Designing a minibinder against a DUF2829 protein

How do you cover a greasy patch while satisfying the charges around it? That is the problem at this site on the DUF2829 domain-containing protein from Faecalibacillus intestinalis, where nonpolar side chains lie among lysines, glutamates and exposed backbone groups.

Target sequence: MEFKKALELMKQGMKMKLPSWGGYWFYDNEKEAIIMHTKEGKELDIRETERVEYTALNICSNEWMIADKNNCPELGRVATFGFDEAIKYLKRGLKVKRKGWNGNGMYVFIADATDLTNCLSAGSFECVSSLCLKNAQNKLCVGWVASQEDMLANDWSFVE

The 76-residue starting binder: GPEEQDAINEALHAYQVGLLKKMLATGSASKDIVLWLNRKFKAQFKGADPKFAERFDAMEKEIEAHFAELKAKGLQ

Computed backbone of the complex, before any changes:
Amino acid sequence: MEFKKALELMKQGMKMKLPSWGGYWFYDNEKEAIIMHTKEGKELDIRETERVEYTALNICSNEWMIADKNNCPELGRVATFGFDEAIKYLKRGLKVKRKGWNGNGMYVFIADATDLTNCLSAGSFECVSSLCLKNAQNKLCVGWVASQEDMLANDWSFVE
Amino acid sequence: GPEEQDAINEALHAYQVGLLKKMLATGSASKDIVLWLNRKFKAQFKGADPKFAERFDAMEKEIEAHFAELKAKGLQ
Repeated sequence: MEFKKALELMKQGMKMKLPSWGGYWFYDNEKEAIIMHTKEGKELDIRETERVEYTALNICSNEWMIADKNNCPELGRVATFGFDEAIKYLKRGLKVKRKGWNGNGMYVFIADATDLTNCLSAGSFECVSSLCLKNAQNKLCVGWVASQEDMLANDWSFVE
Repeated sequence: GPEEQDAINEALHAYQVGLLKKMLATGSASKDIVLWLNRKFKAQFKGADPKFAERFDAMEKEIEAHFAELKAKGLQ
């Protein structure tokens, strides 16, 4: 679709992209501005871009499309989730963090029973899989316990 | 409706002019590219209120004057 139609849809709350994009554009009704959400997760008003010529060429395109989780990598990797989803991802072997940890390099993961048994001088004891925290000092804390605030949070996200 | 379409046209025009003026201020694009973009932007308003076409015609003169000034000063 032409950009005029894309802008109309953005003002209605749609996210819009060009076919090759990892990110999308959307309209912020409070700012009354078109905001670019990059494939790296950065947001800026498109008028503040350093890539002015490129941005102008995008407005000239007729290939605008509605962005969704199936055609837009940044929407497919989406942002934040509740603790129920965080636990599902942890059990799949993924690393998760709170957005509120503000880039302190902190994250949670599951260390499996075999790895823990091999690493610990537990004698005849076998370990169970355990939640671990990588803390802000780049140290692993085995046996992390989620607080009530952590369990009720909706700001869980992927590390990678 | 007609009021919503005029509001969309005004918003689109404002973004396009802002980008063109930023290209002029930063020197990020050649004269030919800026003129070509101005004409492409104008074409998006075919069949709209003639005021938009008039604004792009005035912008073409502004673009030409800008690059003429740079050439006269030896700046590119």

The binder meets the site with two helices, and each step makes substitutions in the running best. All structures here are predictions, and every outcome is inferred from them rather than measured.

Step 1. Q: In the binder's first helix, Ala11 grazes the target's Leu7 and Lys11, while Tyr15 lies against target Ile34, Ile46 and Arg47 and hydrogen-bonds to the Ile34 backbone. What do Ala11Leu and Tyr15Trp do? A: The pair comes out behind in the prediction and is dropped. The binder cannot be placed with confidence, so contacts offer no explanation.

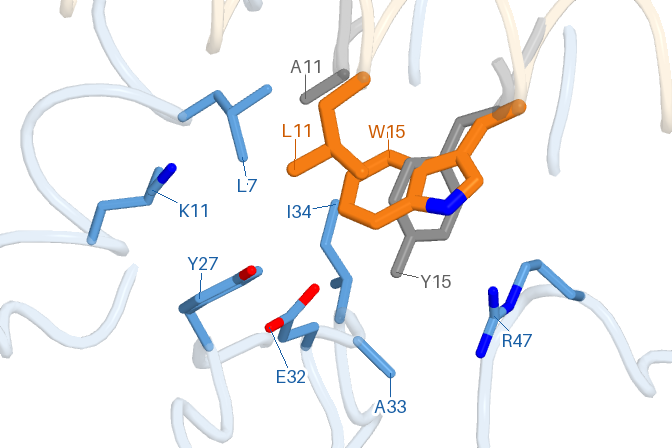
Ala11Leu and Tyr15Trp, with old side chains gray, new ones orange and target residues, including Lys11, Ile34 and Arg47, blue. Here and below, any dashes link polar atoms that lie close in one sampled model; the text follows the consensus of the predictions, so the two can differ.

Step 2. Q: What happens when Ala11Glu alone puts an acid beside target Leu7 and Lys11? A: The design is far superior by the score and becomes the running best. Glu11 forms a salt bridge with target Lys11, and both rests against and hydrogen-bonds to target Tyr27. The gain probably comes from reaching polar partners that alanine's methyl group cannot engage.

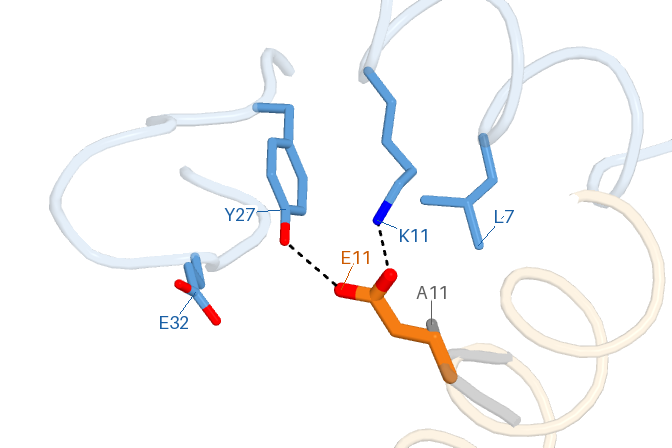
Ala11Glu beside target Leu7, Lys11, Tyr27 and Glu32.

Step 3. Q: Binder Tyr15 sits against target Ile34, Ile46 and Arg47, and Phe45, in the second helix, brushes target Lys4. How do Tyr15Val and Phe45Asp fare? A: They are predicted to be very damaging and are discarded. Val15 loses the backbone hydrogen bond and only skims the nearby isoleucines, while Asp45 has no lasting target contact. Losing the tyrosine is a plausible cause, though aspartate could also unsettle the binder's helix.

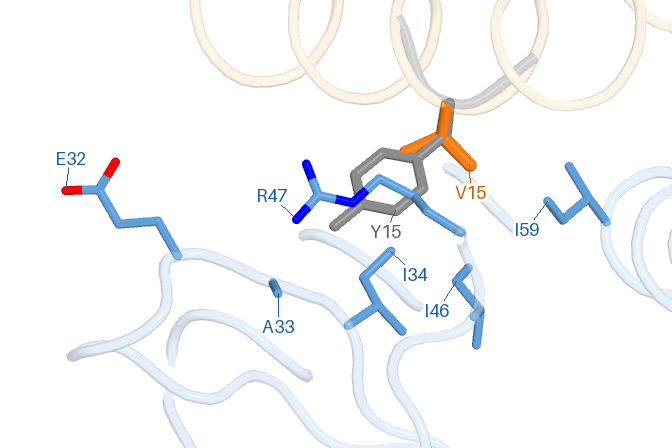
Tyr15Val near target Ile34, Ile46, Arg47 and Ile59.

Step 4. Q: Gln5, early in the binder's first helix, makes only glancing contact with target Lys4 in the running best. What does Gln5Ile change? A: It is predicted to be tolerated, with no real gain, so glutamine stays. Ile5 finds no steady partner on the target, suggesting that this position contributes little.

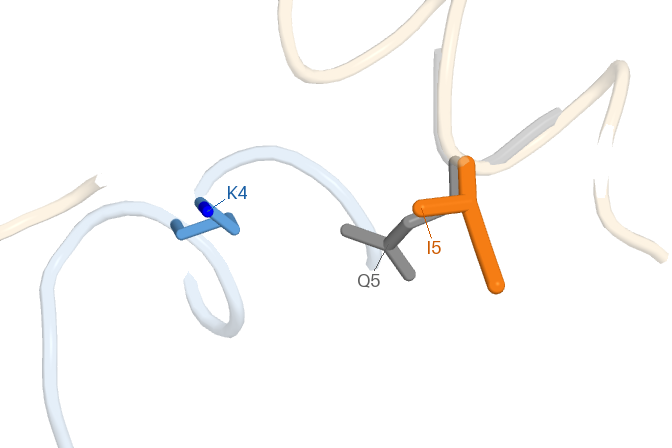
Gln5Ile near target Lys4.

Step 5. Q: Binder Phe41 covers target Ala56, Ile59 and Cys60, while Gln44 hydrogen-bonds to target Lys4 and the Ile59 backbone. What follows from Phe41Tyr with Gln44Arg? A: The variant is inferior by the score and is set aside. Tyr41 adds a hydrogen bond to the Ala56 backbone. Arg44 trades its old bonds for a salt bridge to target Glu2 and hydrogen bonds to Asn62 and the Cys60 backbone. These may not repay the lost bonds or the cost of stripping water from polar groups.

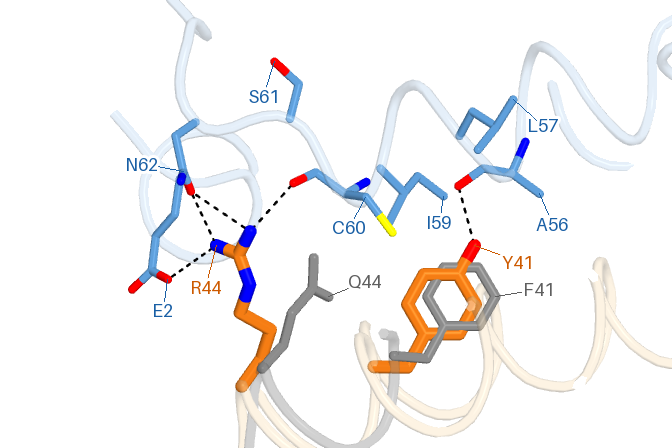
Phe41Tyr and Gln44Arg with target Glu2, Ala56, Ile59, Cys60 and Asn62.

Step 6. Q: Binder Glu11 engages target Lys11 and Tyr27, and Ile33, in the second helix, leans on target Glu53. What about Glu11Phe with Ile33Arg? A: This comes out ahead in the prediction, and both substitutions carry forward. Phe11 gives up the polar bonds but spreads across target Leu7, Lys11, Tyr27, Glu32, Ala33 and Ile34. Arg33 keeps the Glu53 contact and adds a salt bridge, while binder Tyr15 gains hydrogen bonds to target Asp45 and Arg47. Either substitution could be responsible.

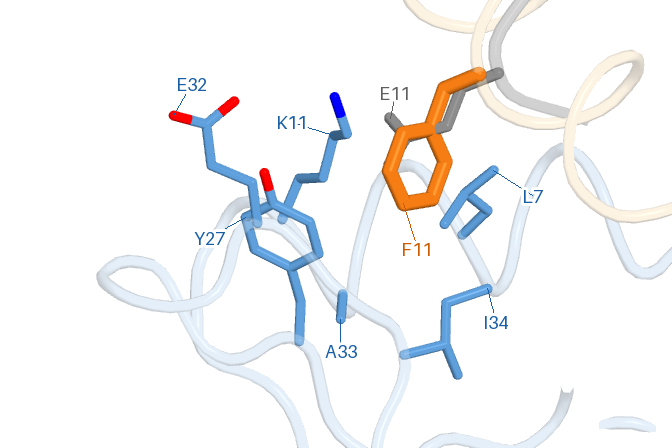
Glu11Phe among target Leu7, Lys11, Tyr27 and Ile34.

Step 7. Q: Binder Gln16 just reaches target Ile59, and Gln44 bonds to that residue's backbone and to target Lys4. Where do Gln16Phe and Gln44Glu lead? A: The design falls far behind in the prediction, so neither is kept. Phe16 settles against Ile59, but Glu44 loses the bond to its backbone and lies close to target Glu2. Glutamate cannot donate a hydrogen bond as glutamine does, and this, with charge repulsion, may explain the drop.

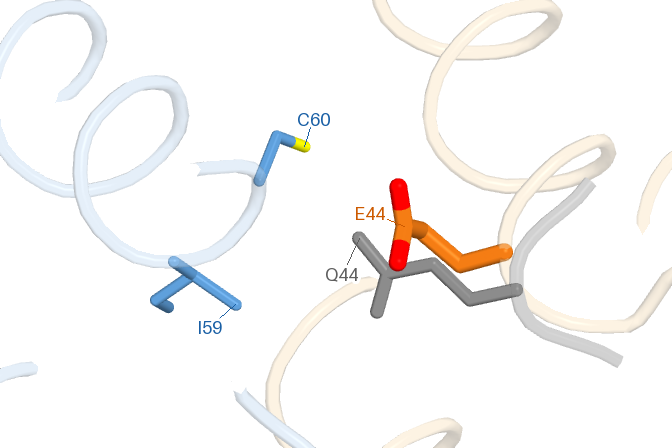
Gln44Glu beside target Ile59 and Cys60.

Step 8. Q: Binder Phe11 covers the patch around target Tyr27, and Leu37, in the second helix, touches target Ala56 and Leu57. What is the effect of Phe11Glu with Leu37Phe? A: The pair is predicted to be advantageous and gives the new running best. Glu11 recovers its bonds to target Lys11 and Tyr27, while binder Tyr15 loses its extra ones. Phe37 spans target Glu53, Ala56, Leu57 and Cys60. The broader ring plausibly fits this helix face better, though its effect is not isolated.

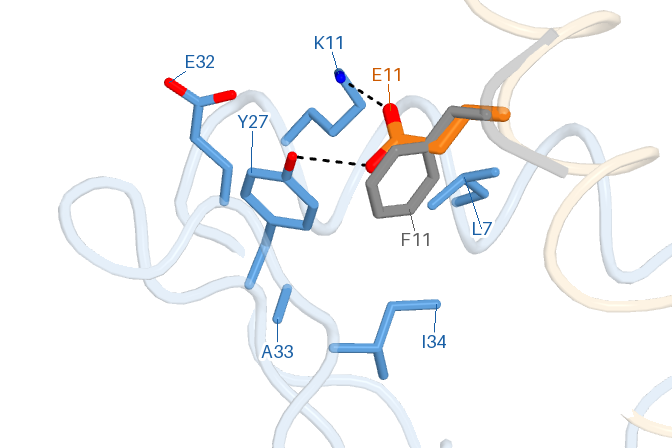
Phe11Glu with target Leu7, Lys11, Tyr27 and Ile34.

Step 9. Q: Binder Glu11 again pairs with target Lys11 and Tyr27, and neighbouring Leu12 rests on target Phe3 and Lys4. How do Glu11Arg and Leu12Met compare? A: They are inferior by the score and are not retained. Met12 keeps leucine's partners. Arg11 bonds to the backbone of target Glu32, but loses the salt bridge and approaches target Arg47, making the charge reversal the likelier cause.

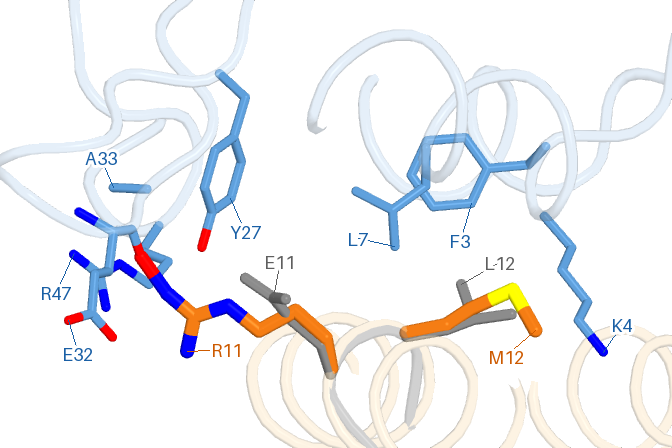
Glu11Arg and Leu12Met near target Phe3, Lys4, Glu32 and Arg47.

Step 10. Q: Binder Tyr15 bonds to the backbone of target Ile34, and Phe37 lies across the target helix around Ala56. What comes of Tyr15Trp with Phe37Ser? A: The combination is predicted to be strongly damaging, and the running best stands. Trp15 contacts target Ala33, Ile34, Ile46 and Arg47 without the hydrogen bond, and little Ser37 makes no stable contact. Both helices probably lose some grip.

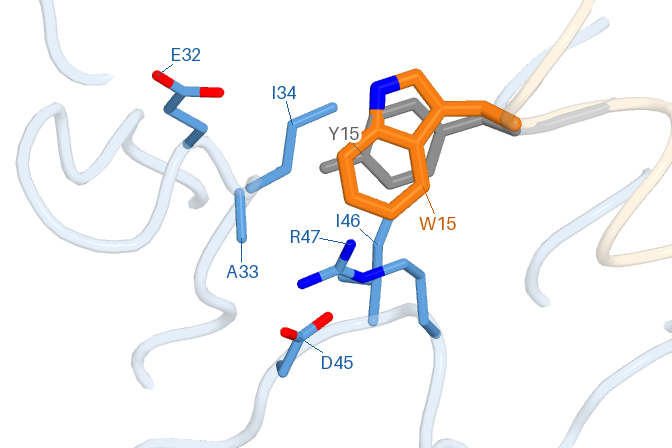
Tyr15Trp against target Ala33, Ile34, Ile46 and Arg47.

Step 11. Q: What does Leu12Met do alone, where the binder's leucine meets target Phe3 and Lys4? A: It comes out about level in the prediction, and leucine stays. Methionine touches the same residues, so either nonpolar chain seems to serve. This also points to Glu11Arg as the source of the decline in step 9.

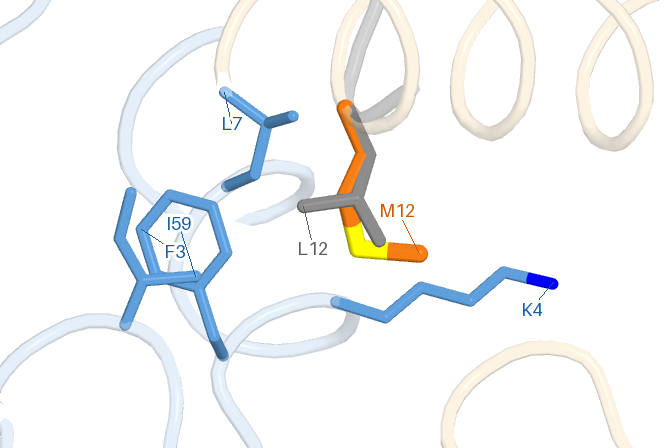
Leu12Met beside target Phe3, Lys4, Leu7 and Ile59.

Step 12. Q: Leu19, in the binder's first helix, nestles against target Val52, Thr55 and Ala56. How does Leu19Asn fare? A: It comes out behind in the prediction and is dropped. Asn19 still touches Val52 and Ala56 and gains a hydrogen bond to the Val52 backbone, but loses Thr55. That bond is probably poor compensation for putting an amide on a largely nonpolar surface.

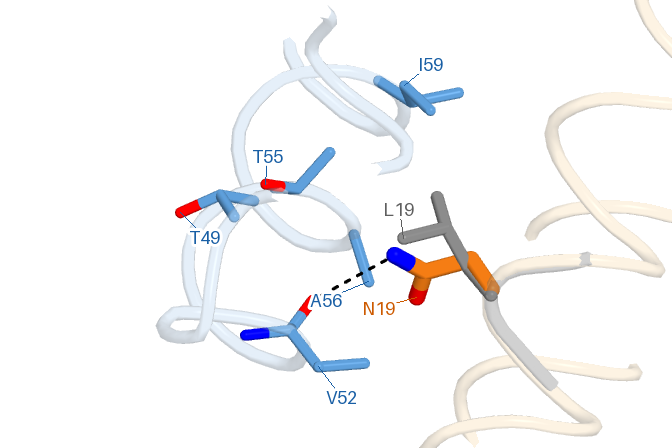
Leu19Asn with target Val52, Thr55 and Ala56.

Step 13. Q: Binder Met23 touches target Val52, and Phe41 covers target Ala56, Ile59 and Cys60. What happens with Met23Val and Phe41Ile? A: The result is far inferior by the score, and neither carries forward. Val23 still reaches Val52, but Ile41 keeps only Cys60. Lost ring coverage may be the main cost, although both new residues also branch next to the backbone, which tends to disfavor helices.

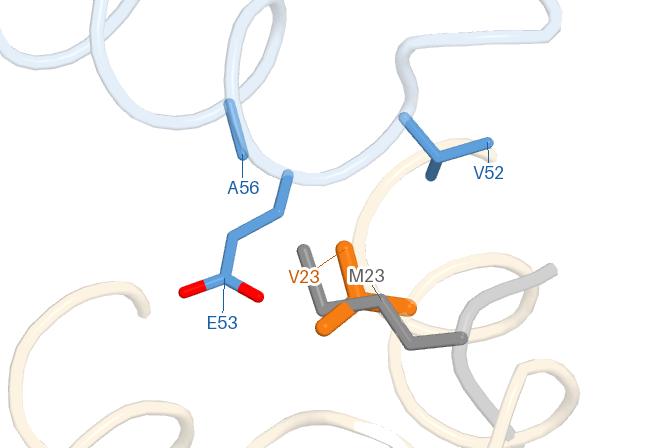
Met23Val near target Val52, Glu53 and Ala56.

Step 14. Q: What does Glu11Tyr do in place of the binder's acid that bonds to target Lys11 and Tyr27? A: It is predicted to be highly damaging, so glutamate remains. Tyr11 lies against target Leu7, Tyr27 and Ile34 and bonds to the Glu32 backbone, but the salt bridge is gone. Phe11 also lacked that bridge in step 6's improved design, so the contacts do not fully explain this. Perhaps the hydroxyl fits awkwardly, or Ile33Arg masked a cost of Phe11.

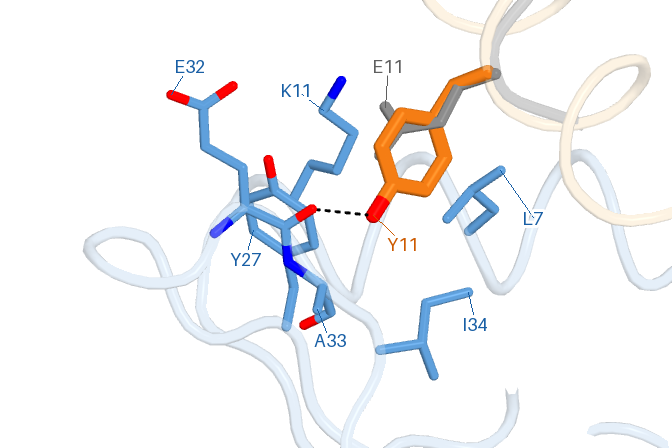
Glu11Tyr among target Leu7, Lys11, Tyr27, Glu32 and Ile34.

Step 15. Q: With binder Tyr15 bonded to target Ile34 and Phe37 stretching from target Glu53 to Cys60, what do Tyr15Trp and Phe37Met bring? A: They come out far behind in the prediction and are discarded. Trp15 again lacks the backbone bond, and Met37 reaches only target Ala56 and Leu57. Either loss could matter, and this pairing cannot separate them.

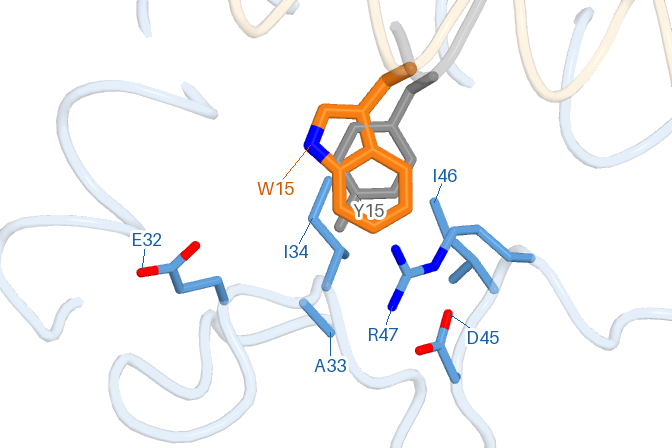
Tyr15Trp beside target Ala33, Ile34, Ile46 and Arg47.

Step 16. Q: Binder Gln16 skims target Ile59, and Ala29, in a loop, skims target Glu53. What is the result of Gln16Asn with Ala29Tyr? A: The design is roughly equal by the score and is not adopted. Asn16 remains marginal, and Tyr29 rests on Glu53. Losses elsewhere, including binder Phe41's contact with Ile59, may offset that addition.

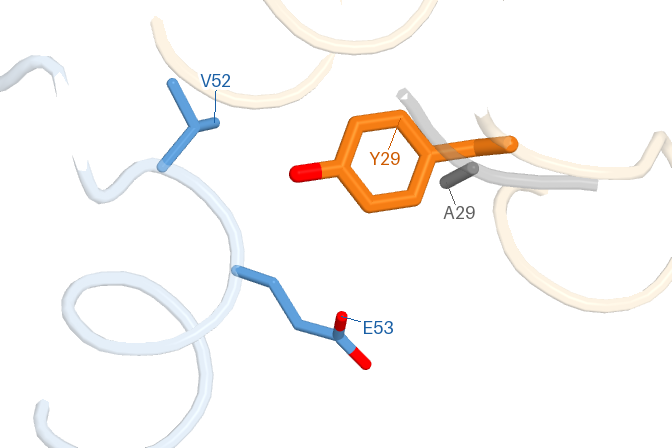
Ala29Tyr near target Val52 and Glu53.

Step 17. Q: Binder Arg33 lies along target Glu53 and forms a salt bridge with it. What does Arg33Lys do? A: It is predicted to be tolerated but no better, so arginine stays. Lys33 keeps the salt bridge without the close packing, suggesting that charge matters more here than exact shape.

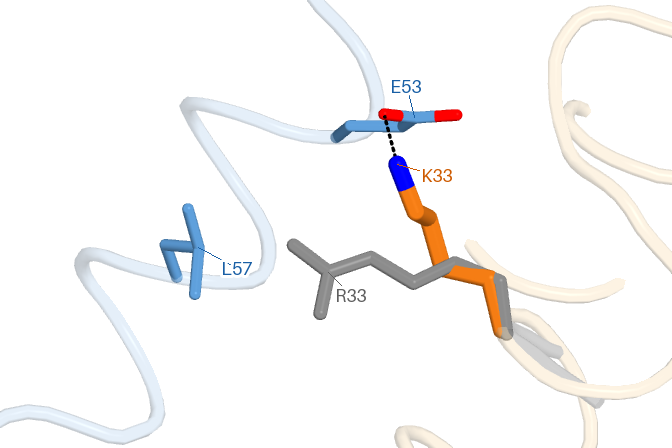
Arg33Lys with target Glu53 and Leu57.

The overall best is the design from step 8, carrying Ala11Glu, Ile33Arg and Leu37Phe. It is far superior to the start by the score, and its interface is predicted with confidence.

Final sequence: GPEEQDAINEELHAYQVGLLKKMLATGSASKDRVLWFNRKFKAQFKGADPKFAERFDAMEKEIEAHFAELKAKGLQ

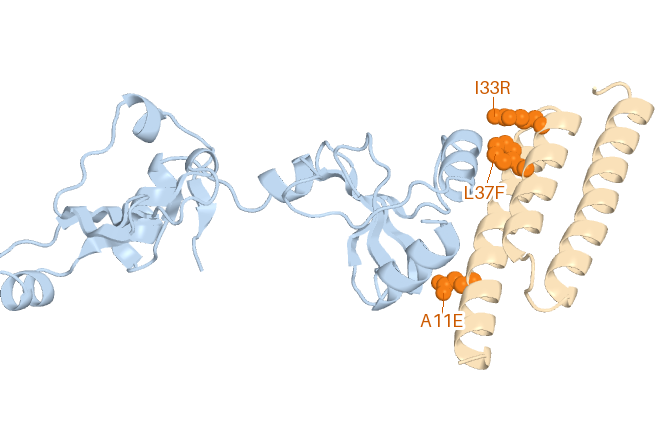
The final complex, with the target pale blue, the binder pale orange and side chains that differ from the start as orange spheres.

What does this target want? The predictions favor a well-filled nonpolar center. Binder Leu19, Met23, Trp36, Phe37 and Phe41 cover the target helix from Val52 to Cys60, with phenylalanine apparently preferred at 37 and 41. Leucine or methionine at binder position 12 serves against target Phe3 and Lys4.

Around that center, they favor matched polar groups. Glutamate at binder position 11, facing target Lys11 and Tyr27, is the only gain traced to a single substitution. Arginine or lysine at 33 complements target Glu53. Binder Tyr15 and Gln44 bond to the target backbone at Ile34 and Ile59, and every variant replacing either falls behind, though always alongside another substitution.

The predictions argue against arginine or tyrosine at binder position 11 and asparagine at 19. Less directly, they discourage shrinking the rings at 15, 37 and 41, putting tryptophan at 15, or placing a charge at 44. An added hydrogen bond is not enough to recommend a substitution, since several variants gain one and still come out behind.